User: How does a small helical binder cover a site where exposed hydrophobic side chains lie among polar groups and charges? The target is Immunity protein 44 from Alphaproteobacteria.

Target sequence: MDIFFTSVGHGKLGRQLNEIYMPMNRVLKDRLGERDYGPGLKKWFLLFGMLPADFDGHDAPERVQFKRKEKVFDLRLHLSNEAFRQADEAGRKALVVDCMLRSLDLIEAKKIPDFDIQALKADVEAIARAEGWVT

Starting minibinder: SDKEDKKKVKKIEKKLDKFEKKIKKLFPKLSAQQVVEKFYDFVSKLFSAVSSKVAEGAQDIAQDKFDKIMNAYQASQ

This is the structural model for those sequences.
């Protein structure tokens, strides 16, 4: 399964967000990319929607779309600029992990046939704990 | 292959350049939130349609494009 996290953040804070999720995405690809959860989902795509500081207090518009023919789950989830800016590195990792876990809950809710979402959730949660992304 | 992936990254860059020109013409009609939403939708379409390796190769290009678009939008206000 292809696992891809991305963001197109604005300015310095957007680049700092990249420094948090990009290593996490690489760890997940390395550990889970060769695993077989079934043919029902081929790609988990997650965009972290962090608006520029000028929109502080406003949620980024979210998108939840399962592309059935391509077997691609296309997600965009809100990540608070203020919360990210205020957090230390450990807190920033926790914010990104929270988005990841929300993304998995949304995939689970779609009830995709021939795909073991429970195994994927368990593996992601175990990796997050082992890597120290969460307390 | 690396050569095929680089060709796909260049194709994404050209699409982002075309999008930038198009969205600038819409600035008088769009709020800042609408500009961000349109850009995020466009990037989602581009990056979800290719391998993660290709999308990773285009990540910095997309981020630089976003910064350029948002700076141009702010200047147009």
């Amino acid at each position: 399964m292809d696992i891809f996290f991305t963001s197109v953040g604005h300015g310095k804070l957007g680049r700092q967000l990249n420094e948090i999720y990009m290593p996490m995405n690489r760890v997940l690809k390395d550990r889970l990319g060769e695993r077989d959860y079934g043919p029902g989902l081929k790609k988990w795509f997650l965009l972290f929607g962090m608006l520029p500081a000028d929109f502080d207090g406003h949620d980024a518009p979210e998108r939840v779309q399962f592309k059935r023919k391509e077997k691609v789950f296309d997600l965009r989830l809100h990540l608070s600029n203020e919360a990210f800016r205020q957090a230390d590195e450990a807190g920033r990792k926790a914010l990104v992990v929270d988005c990841m876990l929300r993304s998995l809950d949304l995939i689970e809710a779609k009830k995709i046939p021939d795909f073991d979402i429970q195994a994927l959730k368990a593996d992601v949660e175990a990796i997050a704990r082992a890597e120290g992304w969460v307390t | 292959s690396d050569k095929e992936d680089k060709k796909k990254v260049k194709k994404i860059e050209k699409k982002l350049d075309k999008f930038e020109k198009k969205i600038k013409k819409l600035f008088p009609k769009l709020s800042a939130q609408q500009v961000v939403e349109k850009f995020y939708d466009f990037v989602s379409k581009l990056f979800s349609a290719v391998s993660s390796k290709v999308a990773e190769g285009a990540q910095d290009i997309a981020q630089d494009k976003f910064d350029k678009i948002m700076n141009a939008y702010q200047a147009s206000q």

Expert: It has to bury the greasy surface while giving nearby polar groups partners to replace water. Here the binder's second and third helices cover the target's strand residues Phe4, Val8, Phe45 and Leu47, and binder carboxylates meet the target's Arg15, Lys29, Arg63 and Arg76. Every structure and binding outcome discussed here is computed, not measured.

User: If the starting design acquires lysine in place of Ala62, which way does binding move?

Expert: Upward, the predictions suggest. Ala62, on the third helix, only grazes the target's Val8. Lysine reaches far enough to hydrogen-bond with target Thr6 and the backbone of Ser7, which probably explains the gain, although the binder's Gln59 also changes partners. This candidate becomes the parent, the design on which further substitutions are made and against which they are judged.

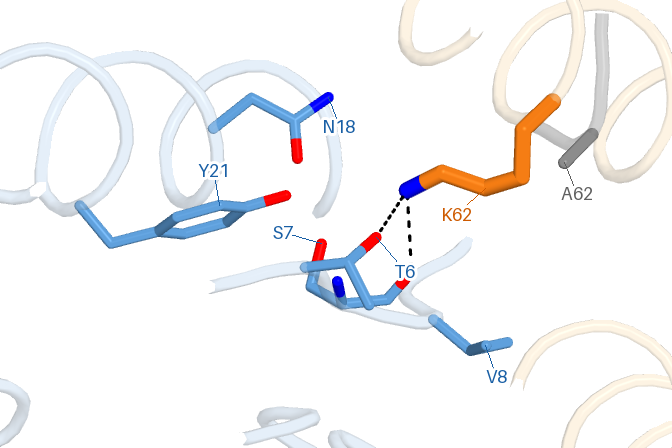
Lysine in place of Ala62 near target Thr6, Ser7 and Val8, with the old side chain gray, the new one orange and target residues blue. The close-ups each come from a single predicted structure, whose polar contacts are dashed; the description keeps to bonds found in a majority of the models.

User: Characterise the effect of leucine in place of Glu56.

Expert: Unfavourable: predicted binding suffers. This third-helix glutamate forms salt bridges with the target's Arg26 and Lys29. Leucine gives them up and only brushes target Phe4 and Met22, apparently a poor exchange. Glu56 stays.

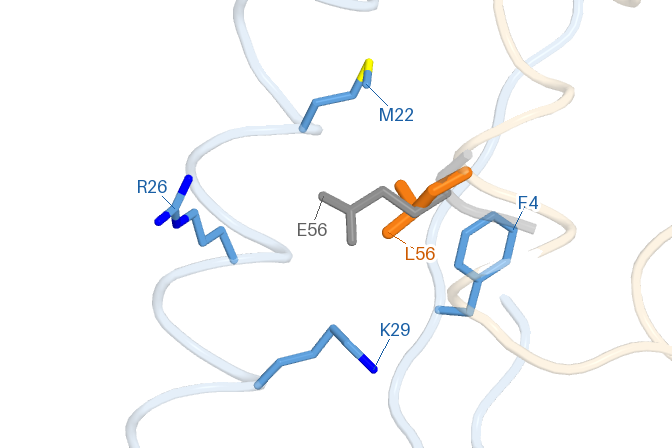
Leucine in place of Glu56, with target Phe4, Met22, Arg26 and Lys29.

User: Predict how valine in place of Ala55 affects complex formation.

Expert: It is predicted to be strongly disfavoured. Ala55, on the third helix, rests against the target's Phe4, whereas valine hardly touches that ring. The binder's Phe47 loses the ring too, and its Glu56 parts from target Lys29. The branched side chain may disrupt a close fit, and it is not kept.

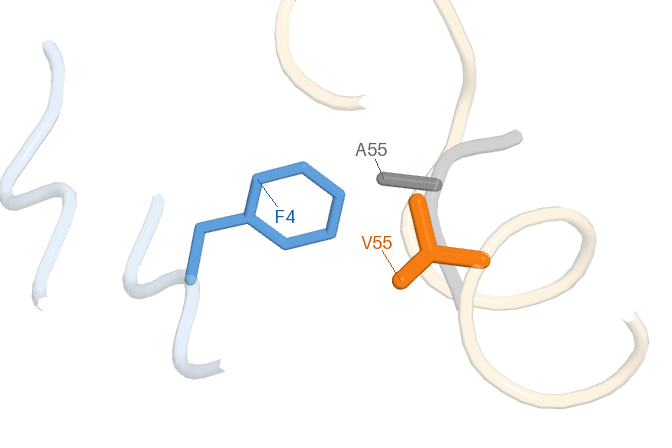
Valine in place of Ala55, beside target Phe4.

User: Would a candidate with glutamate in place of Ala55 bind less well than the parent?

Expert: Yes, less well, by prediction. Glutamate still lies against target Phe4, but the binder's Gln59 loses that ring, and hydrogen bonds to target Asp2 and Asn18 disappear. Together with valine, this suggests a position suited to a small residue. Alanine stays.

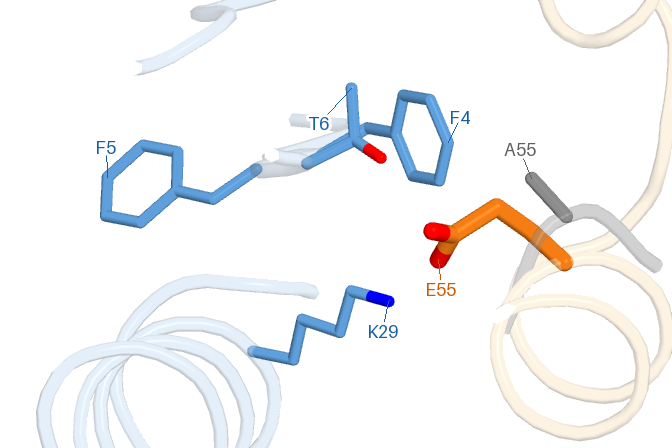
Glutamate in place of Ala55, with target Phe4, Phe5, Thr6 and Lys29.

User: Suppose the parent acquires aspartate in place of Asn71. Where does binding go?

Expert: It is expected to rise. Both residues hydrogen-bond to the target's loop residue His10 from late in the third helix, so the contacts do not explain the gain. Asp71 is carried forward.

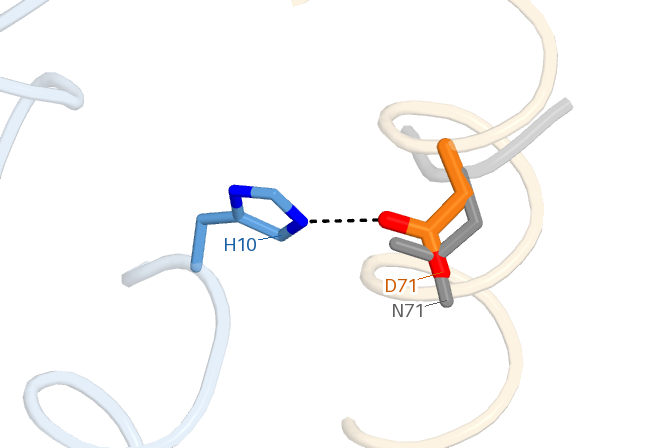
Aspartate in place of Asn71, beside target His10.

User: What is the effect of arginine in place of Met70?

Expert: Unfavourable: modelled binding weakens. Methionine lies against target His10. Arginine keeps that contact, reaches target Pro52 and forms a salt bridge with target Asp54. The added contacts leave the loss unexplained, though stripping water from a charged group might cost more than it returns. Met70 stays.

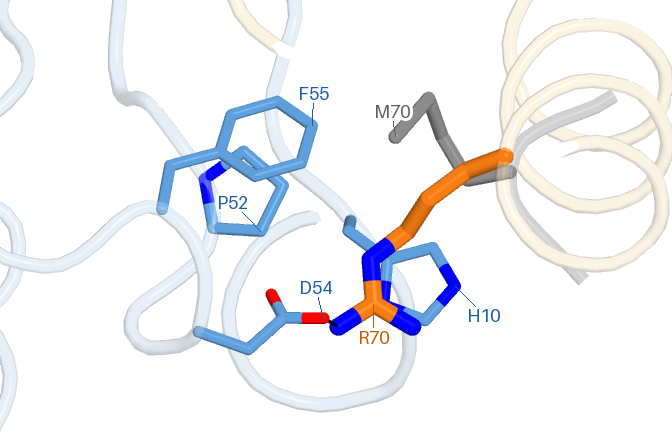
Arginine in place of Met70, with target His10, Pro52, Asp54 and Phe55.

User: What do you predict for complex formation with alanine in place of Tyr40?

Expert: It is predicted to be favoured. Tyrosine, on the second helix, contacts the target's Val8, Leu47, Gly49, Ala60 and Arg76 and hydrogen-bonds to its Met50 backbone. Alanine retains only Val8, Leu47 and Arg76, while the binder's Lys62 gains a hydrogen bond to target Ser7. Removing the bulky ring may let the helices settle more comfortably. Ala40 joins the parent.

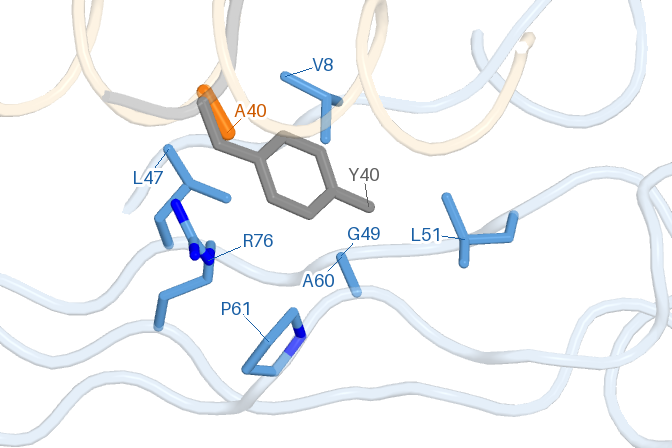
Alanine in place of Tyr40, with target Val8, Leu47, Gly49, Ala60 and Arg76.

User: Would glycine in place of Ala40 make the parent bind less well?

Expert: No, it is predicted to bind about as well. Alanine's contacts with target Val8, Leu47 and Arg76 become marginal, but the binder's Gln33 and Val36 gain packing, perhaps compensating. The parent keeps alanine.

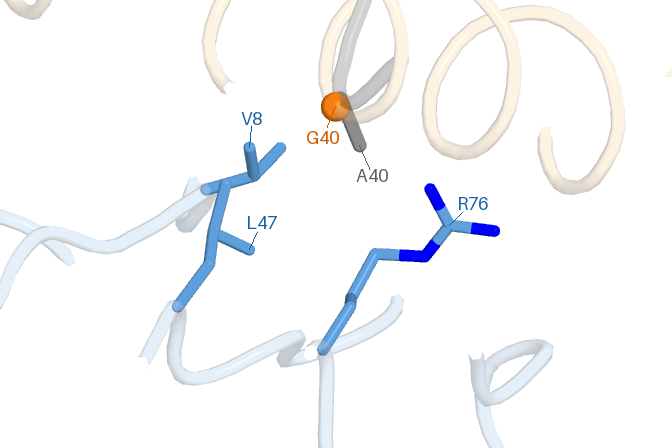
Glycine in place of Ala40, with target Val8, Leu47 and Arg76.

User: With tyrosine in place of Lys62, which direction would binding take?

Expert: Sharply downward, in the prediction. Tyrosine keeps the hydrogen bond to the target's Ser7 backbone but loses those to its Thr6 and Ser7 side chains, and second-helix packing thins. A rigid ring probably fits this polar spot poorly compared with a flexible cation. Lys62 stays.

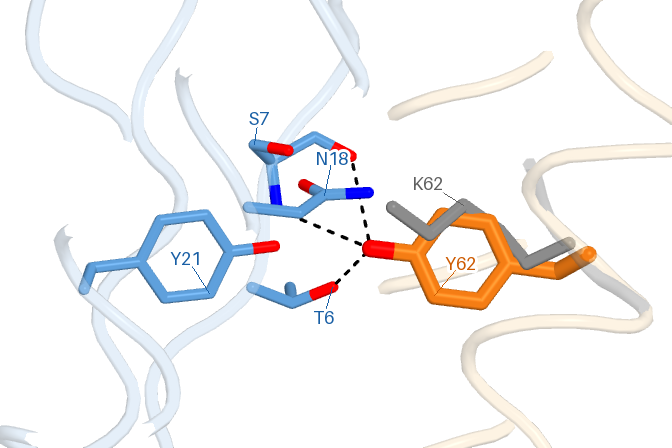
Tyrosine in place of Lys62, with target Thr6, Ser7, Asn18 and Tyr21.

User: Characterise tyrosine in place of Gln33.

Expert: Neutral: computed binding is essentially unaltered. Glutamine, early in the second helix, hydrogen-bonds to the backbone of target His58 and Asp59. Tyrosine instead leans on target Leu51, Phe55 and Ala60, while neighbouring binder residues lose contacts. The trade seems even, and Gln33 remains.

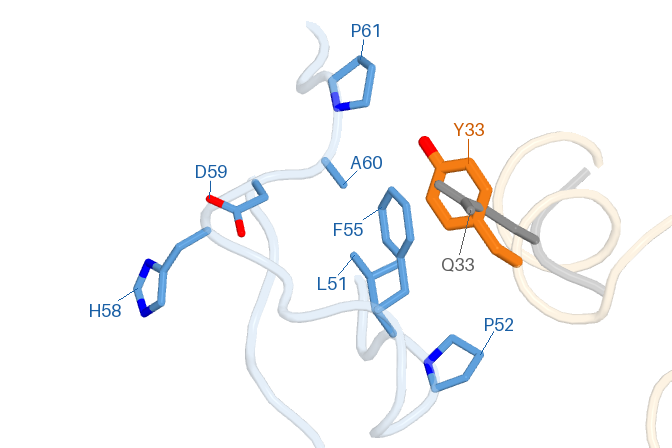
Tyrosine in place of Gln33, with target Leu51, Phe55, His58, Asp59 and Ala60.

User: Predict the outcome of serine in place of Phe39.

Expert: Complex formation is predicted to be unaffected. The second-helix phenylalanine sits against target Val8, which serine scarcely reaches, so that contact appears to contribute little. The parent is unchanged.

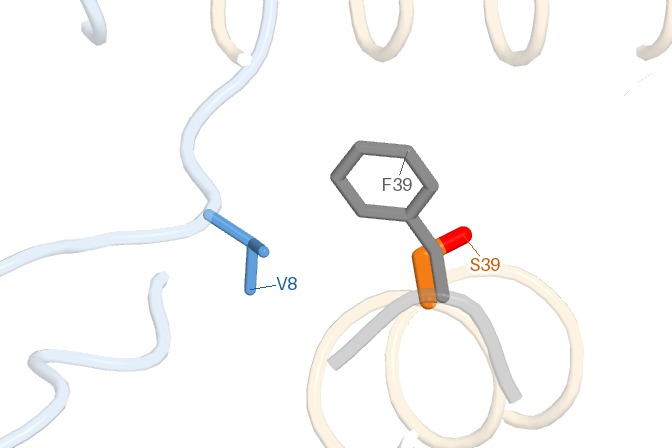
Serine in place of Phe39, beside target Val8.

User: Would the candidate with isoleucine in place of Phe39 bind less well?

Expert: No, about as well, as modelled. Isoleucine also trades the ring's packing for a glancing touch on target Val8. Both polar and hydrophobic replacements seem tolerated, though Phe39 stays.

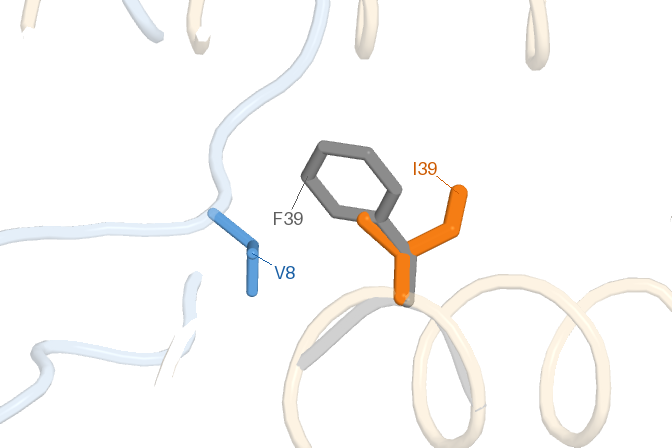
Isoleucine in place of Phe39, beside target Val8.

User: If the parent takes proline in place of Asp67, how does binding move?

Expert: It is expected to fall steeply. Aspartate forms a salt bridge with target Arg15 and a hydrogen bond to the target's Gly11 backbone. Proline loses both, keeping only the contact with target His10. Lacking a backbone amide hydrogen, it may also distort the third helix, and this candidate cannot separate those effects. Asp67 stays.

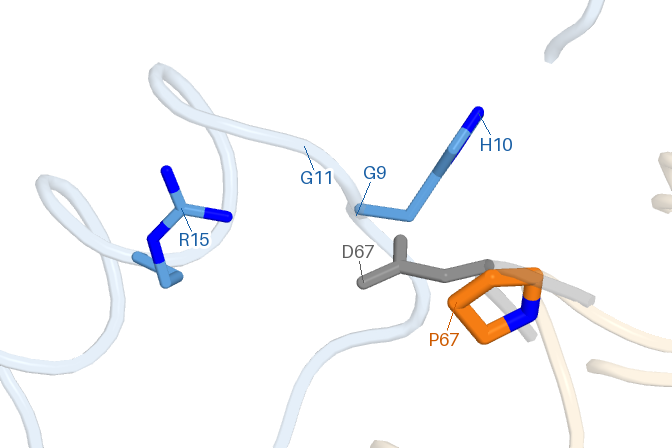
Proline in place of Asp67, with target Gly9, His10, Gly11 and Arg15.

User: How would you describe the effect of histidine in place of Asp71?

Expert: Neutral: predicted binding holds level. Histidine loses the hydrogen bond to target His10, but the binder's Asp67 picks one up, possibly covering the loss. Asp71 remains.

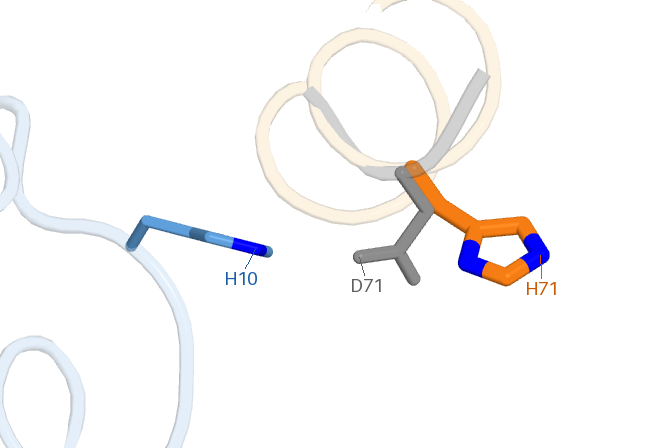
Histidine in place of Asp71, beside target His10.

User: What happens to complex formation with histidine in place of Asp41?

Expert: No real change is predicted. The second-helix aspartate forms salt bridges with target Arg63 and Arg76, whereas histidine simply hydrogen-bonds to Arg63. A negative charge therefore seems dispensable here, although the parent retains it.

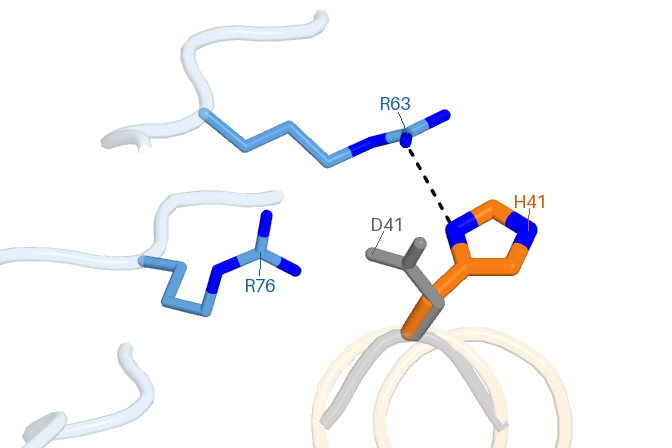
Histidine in place of Asp41, with target Arg63 and Arg76.

User: Would glutamate in place of Asp71 leave binding weaker than the parent's?

Expert: No, it is computed to be similar. Glutamate rests against target His10 without aspartate's hydrogen bond, and the binder's Asp67 again supplies one. Since histidine also does as well, charge alone is unlikely to explain aspartate's advantage over asparagine. Asp71 stays.

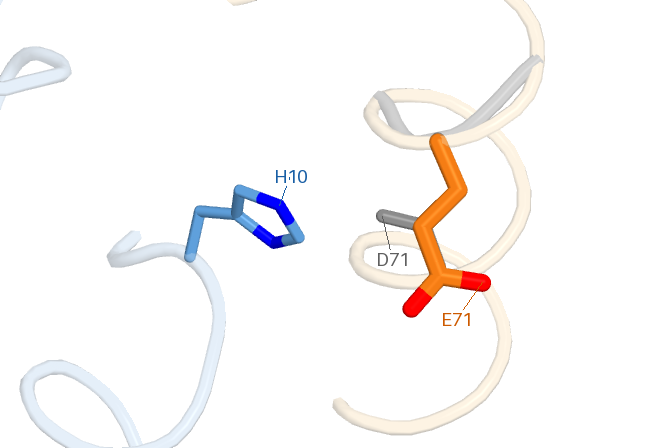
Glutamate in place of Asp71, beside target His10.

User: Given arginine in place of Lys62, which way would binding shift?

Expert: Probably nowhere; the prediction stays flat. Like lysine, arginine hydrogen-bonds to target Thr6 and the Ser7 backbone, while exchanging the Ser7 side chain for target Tyr21. Either long, positively charged donor appears to suit this spot. Lysine is retained.

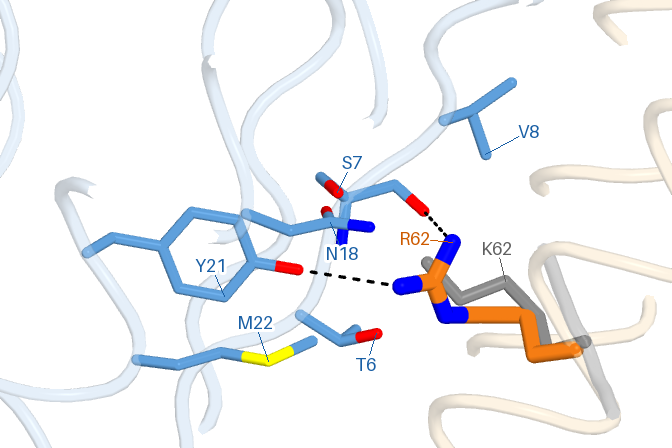
Arginine in place of Lys62, with target Thr6, Ser7 and Tyr21.

User: Which candidate ranks highest overall?

Expert: The one with alanine in place of Tyr40, lysine in place of Ala62 and aspartate in place of Asn71. It is predicted to bind far better than the start, and its interface is modelled with confidence.

Its sequence: SDKEDKKKVKKIEKKLDKFEKKIKKLFPKLSAQQVVEKFADFVSKLFSAVSSKVAEGAQDIKQDKFDKIMDAYQASQ

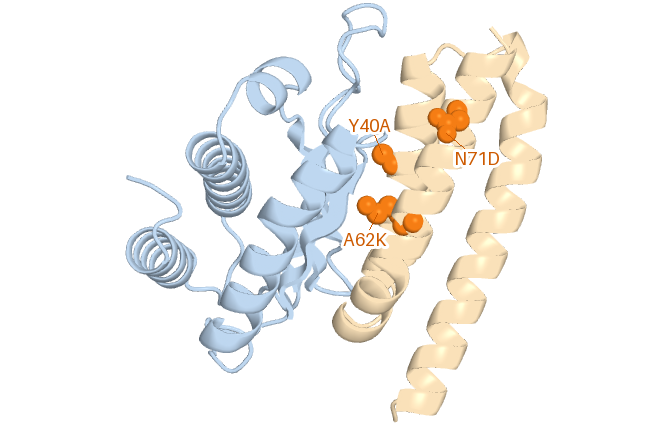
The whole complex, with the target pale blue, the binder pale orange and the substituted Ala40, Lys62 and Asp71 as orange spheres.

User: What does this target want from a binder?

Expert: The predictions favour small side chains where the helices meet the target's strands: alanine at binder position 55 against target Phe4, and alanine or glycine at 40 over target Val8 and Leu47. They favour lysine or arginine at 62 for target Thr6 and Ser7, glutamate at 56 for target Arg26 and Lys29, and aspartate at 67 beside target Arg15. Near target His10, methionine outranks arginine at 70, and aspartate outranks asparagine at 71, with histidine and glutamate comparable to aspartate.

The binder's Phe47 and Phe66 supply aromatic packing in the model, though no substitution tests them. Positions 33, 39 and 41 tolerate the replacements tried. The predictions argue against tyrosine at 40 or 62, larger residues at 55, trading the charge at 56 for a hydrophobic group, and proline at 67.